# Side chains at the interface between a minibinder and Cmr5

The starting design is a helical minibinder of 66 residues, set against a largely helical surface of the CRISPR type III-B/RAMP module-associated protein Cmr5 from Bacillota. All structures and binding effects described here are computed, and none has been measured experimentally.

Target sequence: MKQVCEKENNKTKTEYRALVRSLPSMIQTNGFAAVIAFLYAKRLKNTPHQKVYQTIFDWLKQQGILNSSDKEFIEAVTKQNRDGYKRMTWETMSLLDWLKRFAEGMIEVEPIKRQEAE

Starting binder: NSDDEADQERMMRLMRRAGGGNADRAVLDRIDDDDELRRYLREFVRLVAAERYEELVRLYLSVVNR

Binder helix 3 supplies most of the nonpolar contact: L41 lies against target T78 and Y85, F44 against target A33 and A34, and V45, V48 and A49 extend the strip toward target Y40. In helix 2, binder D24 hydrogen-bonds to target Y85 and the backbone of target F32. Target R82 is held by hydrogen bonds with the backbones of binder L28 and I31, while helix 1 meets target T29 and N30.

Each mutant changes the binder and is compared with the baseline, the best design up to that point.

## 1. Y53->W

Predicted binding is essentially unchanged by Y53->W. Neither aromatic side chain at this helix 4 position makes lasting contact with the target, so the larger ring has no evident way to contribute. The starting design remains the baseline.

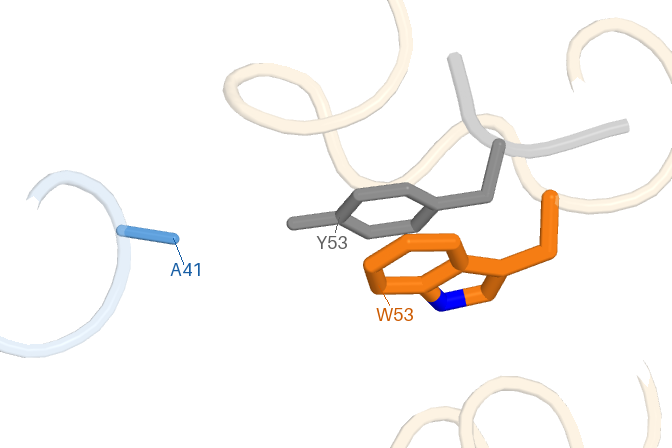
Y53->W is shown with target A41, with the old side chain in gray, the new one in orange and the target residue in blue. Throughout, dashed lines are the polar contacts of just the one model drawn; the description keeps to bonds found in a majority of the models.

## 2. R16->N

R16->N is predicted to be neutral and is not kept. Asparagine in helix 1 rests against target T29 as arginine does, although binder R42 loses touch with target T78. The T29 contact apparently needs neither length nor positive charge.

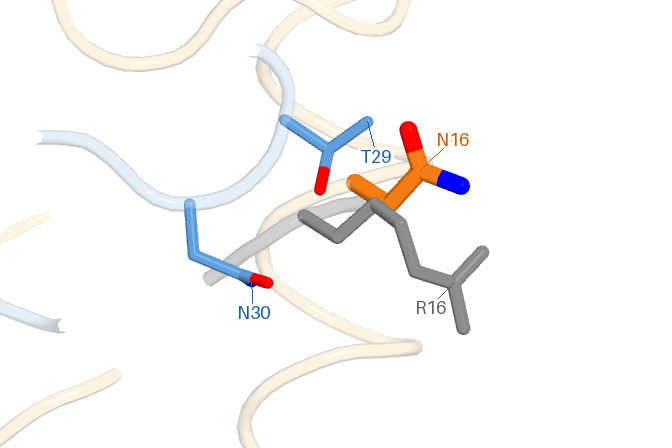
R16->N is shown beside target T29 and N30.

## 3. I31->V

With I31->V, the modelled interaction stays about the same. This loop residue hydrogen-bonds to target R82 through its backbone, which valine can do just as well. Binder L28 stops packing against that arginine at no apparent cost, and the baseline keeps isoleucine.

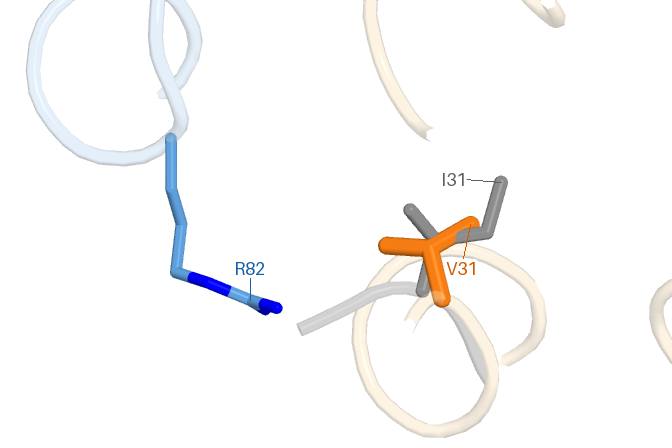
I31->V is shown with target R82.

## 4. D33->E and A49->V

The mutant carrying D33->E and A49->V comes out ahead in the prediction. In the loop, E33 grazes target R82, whereas D33 has no stable contact. In helix 3, valine keeps alanine's contact with target Y40, and elsewhere binder L28 loses its packing against target R82.

Valine offers the tyrosine ring more nonpolar surface, a plausible source of the gain, but neither mutation is tested alone. Both enter the baseline.

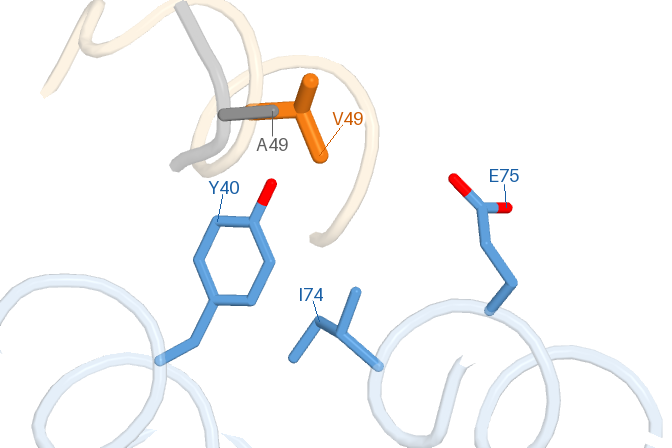
A49->V is shown among target Y40, I74 and E75.

## 5. D32->E

D32->E leaves predicted binding much as it was. Either acid at this loop position only brushes target R82, so the extra methylene produces no salt bridge despite the opposite charges. The mutation is dropped.

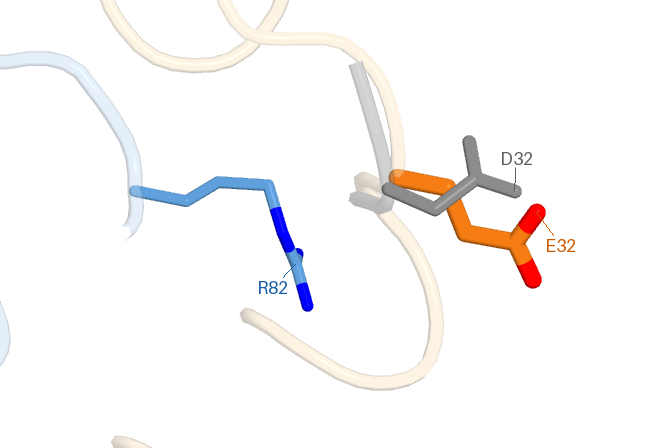
D32->E is shown near target R82.

## 6. D24->I

Predicted binding is far weaker with D24->I, and the baseline stands. Aspartate nestles against target G31 and Y85, hydrogen-bonding to the tyrosine and to the target F32 backbone. The mutant cannot be placed reliably on the target, so its contacts are unknown. An isoleucine side chain cannot accept hydrogen bonds, and it would probably leave those polar groups without a partner.

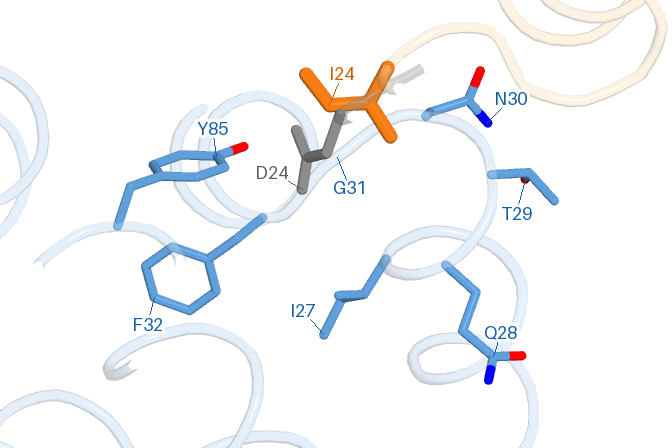
D24->I is shown with target residues I27 through F32 and Y85.

## 7. L28->F

L28->F comes out level with the baseline in the prediction. This helix 2 position retains its backbone hydrogen bond to target R82 and its contact with target K86, while the ring adds packing against target R82 and Y85. The broader contact brings no clear advantage, and leucine stays.

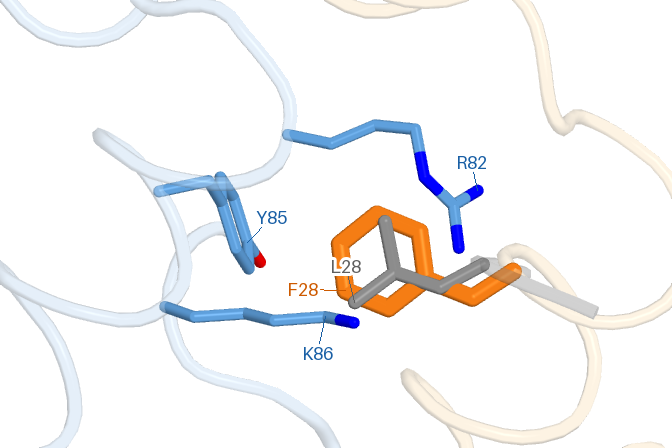
L28->F is shown against target R82, Y85 and K86.

## 8. L28->F and I31->V

Together, L28->F and I31->V are predicted to be neutral. Phenylalanine again spreads over target R82, Y85 and K86, and both positions keep their backbone bonds to the arginine. Mutations that are tolerated separately show no sign of cooperating, and neither is adopted.

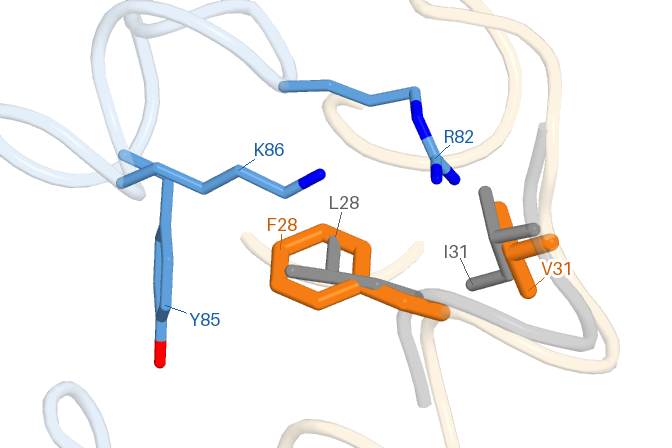
L28->F and I31->V are shown with target R82, Y85 and K86.

## 9. F44->Y

The modelled interaction holds steady with F44->Y. Both rings lie on target A33 and A34 from helix 3, and the added hydroxyl finds no hydrogen-bond partner on the target. The baseline is unchanged.

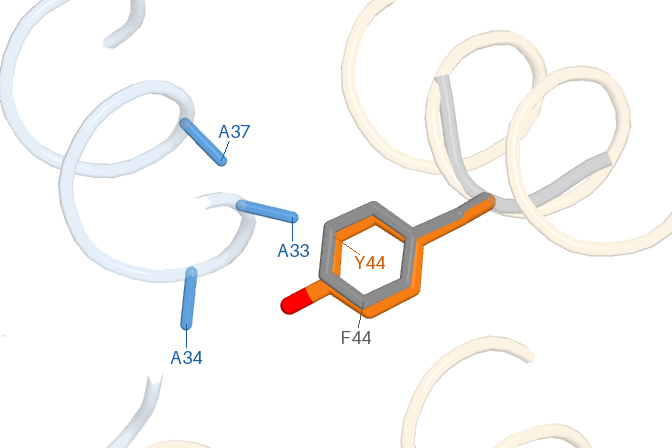
F44->Y is shown with target A33, A34 and A37.

## 10. L41->F

L41->F reduces predicted binding and is discarded. Phenylalanine in helix 3 keeps leucine's contact with target Y85 but trades target T78 for A33. Meanwhile, binder L28 shifts from target K86 to R82, and binder R38 loses its packing against target K79. These changes suggest that the rigid ring fits the space poorly and disturbs the surrounding interface.

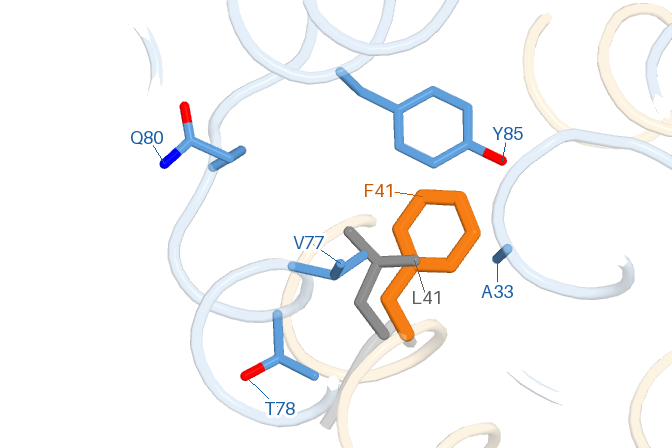
L41->F is shown among target A33, V77, T78, Q80 and Y85.

## 11. D24->P and D34->E

Combining D24->P with D34->E is predicted to be strongly deleterious. In the baseline, D24 bonds to target F32 and Y85, while D34 in helix 3 touches target N81 and bonds to the target R82 backbone. No dependable arrangement emerges for the mutant. Proline cannot replace the carboxylate at position 24, which may be explanation enough, although the longer acid at 34 could contribute. Neither is retained.

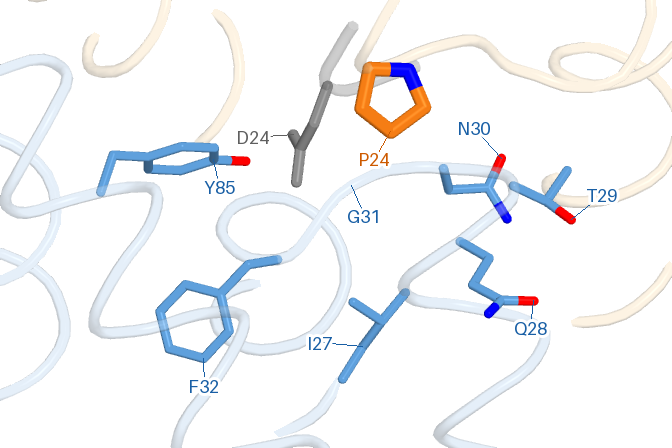
D24->P is shown with target residues I27 through F32 and Y85.

## 12. D4->S

Predicted binding is stronger with D4->S, which joins the baseline. Neither residue, near the start of helix 1, holds a persistent contact with the target. Binder L28 regains its packing against target R82, but that contact comes and goes in other mutants regardless of outcome. The contacts do not explain this gain.

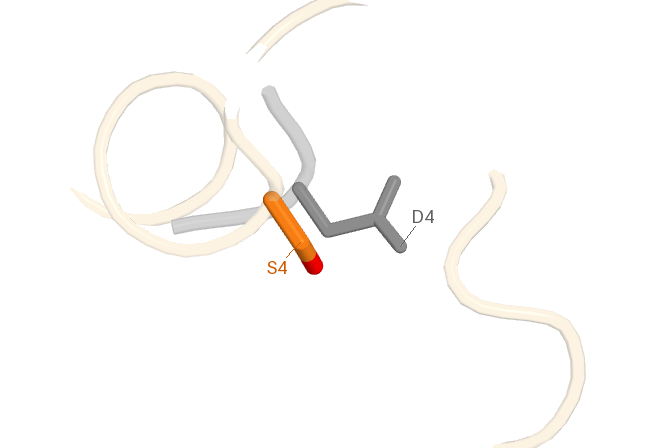
D4->S is shown with no target residue close enough to be drawn.

## 13. D24->N and D32->F

The mutant with D24->N and D32->F falls far behind in the prediction and is set aside. Its position on the target is too uncertain for contacts to be read. Asparagine has nearly aspartate's shape but lacks its charge and replaces an acceptor oxygen with a donor group, which could spoil the bonds to target F32 and Y85. Since binder D32 only skims target R82, position 24 is the likelier cause, though the effects are not separated.

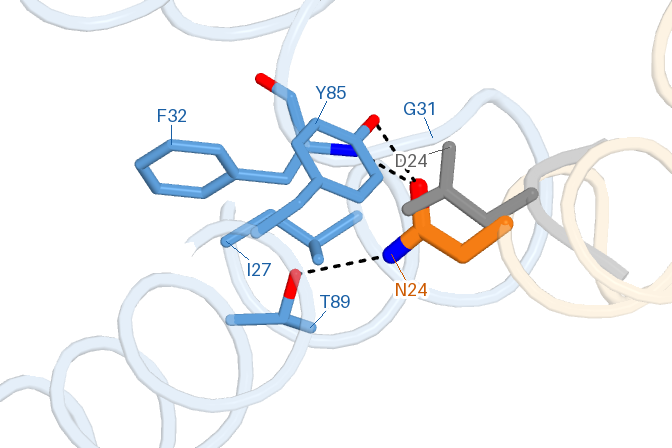
D24->N is shown with target I27, G31, F32, Y85 and T89.

## 14. R38->Q and L56->F

R38->Q with L56->F makes little difference to predicted binding. In helix 3, glutamine keeps arginine's hydrogen bond to the target K79 backbone, also bonds to the target Q80 backbone, and packs against Q80 in place of target N81. Position 56 in helix 4 stays out of the interface.

Binder V45 and V49 gain contact with target A37, while binder Q8 loses its bond to that residue's backbone and binder M12 and M15 leave target A34. Gains and losses may cancel, and the baseline stays as it is.

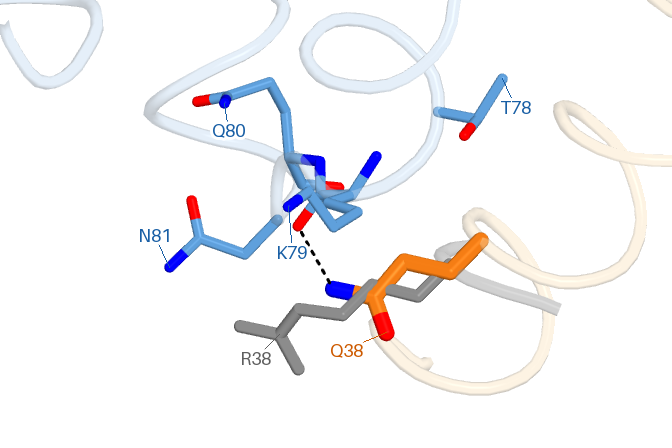
R38->Q is shown beside target T78, K79, Q80 and N81.

## 15. F44->V

The modelled interaction gets much stronger with F44->V, which is carried forward. Valine covers target A33 and A34 just as phenylalanine does, and the differences appear in helix 1. Binder S4 and D7 now reach target K42, with D7 forming a salt bridge. Binder Q8 gives up its bond to the target A37 backbone, and binder M12 no longer packs against target N30 and A34.

A compact side chain probably lets the binder settle more favorably on this alanine-rich surface. That reading also fits the neutral result with tyrosine, which preserves the bulky ring.

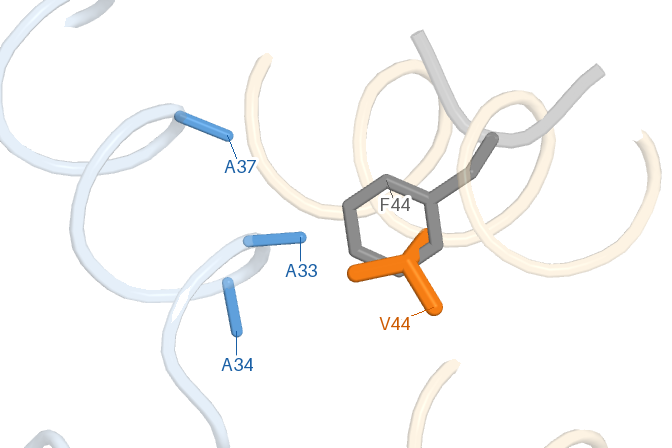
F44->V is shown with target A33, A34 and A37.

## 16. D7->E and I31->D

With D7->E and I31->D, predicted binding is greatly reduced. Glutamate in helix 1 loses the salt bridge and scarcely reaches target K42, while aspartate in the loop loses the backbone bond to target R82. Binder S4 also leaves target K42, and binder M11 loses its packing with target M26 and its bond to target N30. New contacts from binder G21, V27 and L28, to target T29, R82 and Y85 respectively, do not compensate.

The longer acid may misalign the ion pair, or a charge in place of isoleucine may reshape the loop. Either could be responsible, and both are rejected.

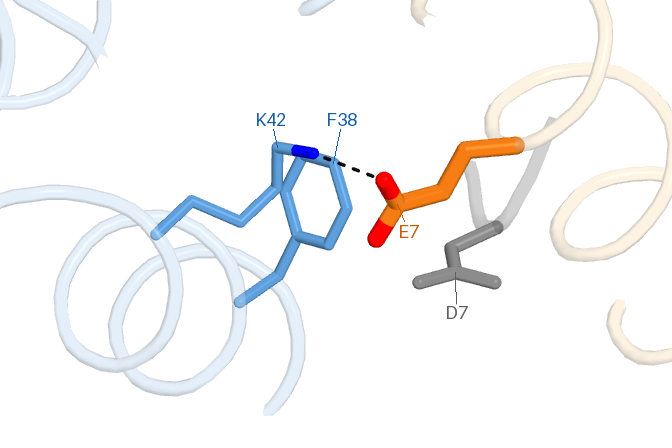
D7->E is shown near target F38 and K42.

## 17. R16->A and E51->D

R16->A and E51->D together leave predicted binding about the same. Position 16 has only glancing contact with target T29 before and after, and the shorter acid at loop position 51 preserves the salt bridge to target K42. Binder M12 replaces M15 against target T29, and binder M11 loses its packing with target M26 and its bond to target N30, suggesting some latitude in this part of helix 1. Neither mutation is kept.

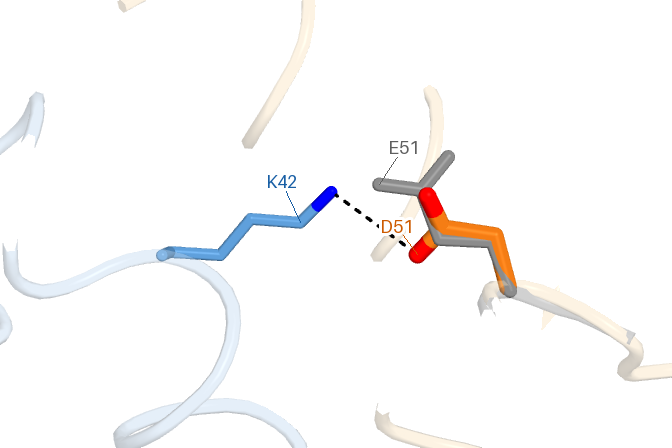
E51->D is shown with target K42.

## What the predictions favor at this surface

The best design carries D4->S, D33->E, F44->V and A49->V. Its predicted binding is far stronger than that of the starting design, and its interface is modelled with confidence.

Final binder: NSDSEADQERMMRLMRRAGGGNADRAVLDRIDEDDELRRYLREVVRLVVAERYEELVRLYLSVVNR

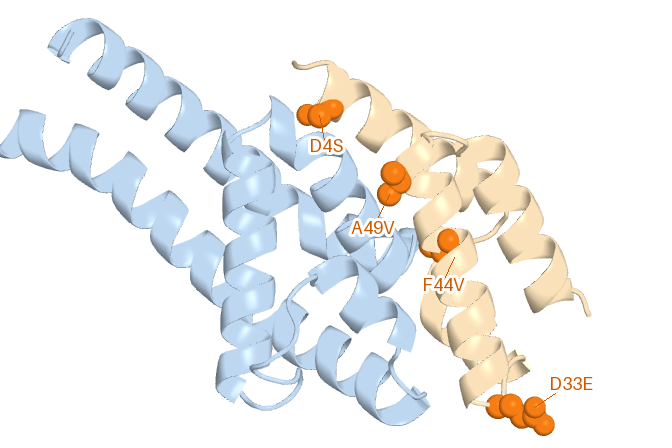
The final complex is shown with the target in pale blue, the binder in pale orange and the side chains that differ from the start as orange spheres.

The predictions favor aspartate at binder position 24, where it can bond to target Y85 and the target F32 backbone. Every mutant replacing it fares far worse, although only isoleucine is tested alone. Around target R82, backbone geometry seems to matter most: binder position 28 accepts leucine or phenylalanine and position 31 isoleucine or valine, with binder D34 bonding to the arginine's backbone.

Along binder helix 3, modest aliphatic side chains are favored: leucine at 41 for target T78 and Y85, and valine at 44 for target A33 and A34. Valines at 45, 48 and 49 continue this nonpolar face. Binder acids at 7 and 51 pair with target K42, and either acid serves at 51. Serine is preferred to aspartate at binder position 4, and in the final model it bonds to target H49.

The changes to avoid are removal of the carboxylate at 24, aromatic bulk at 41 or 44, and the combination of glutamate at 7 with aspartate at 31.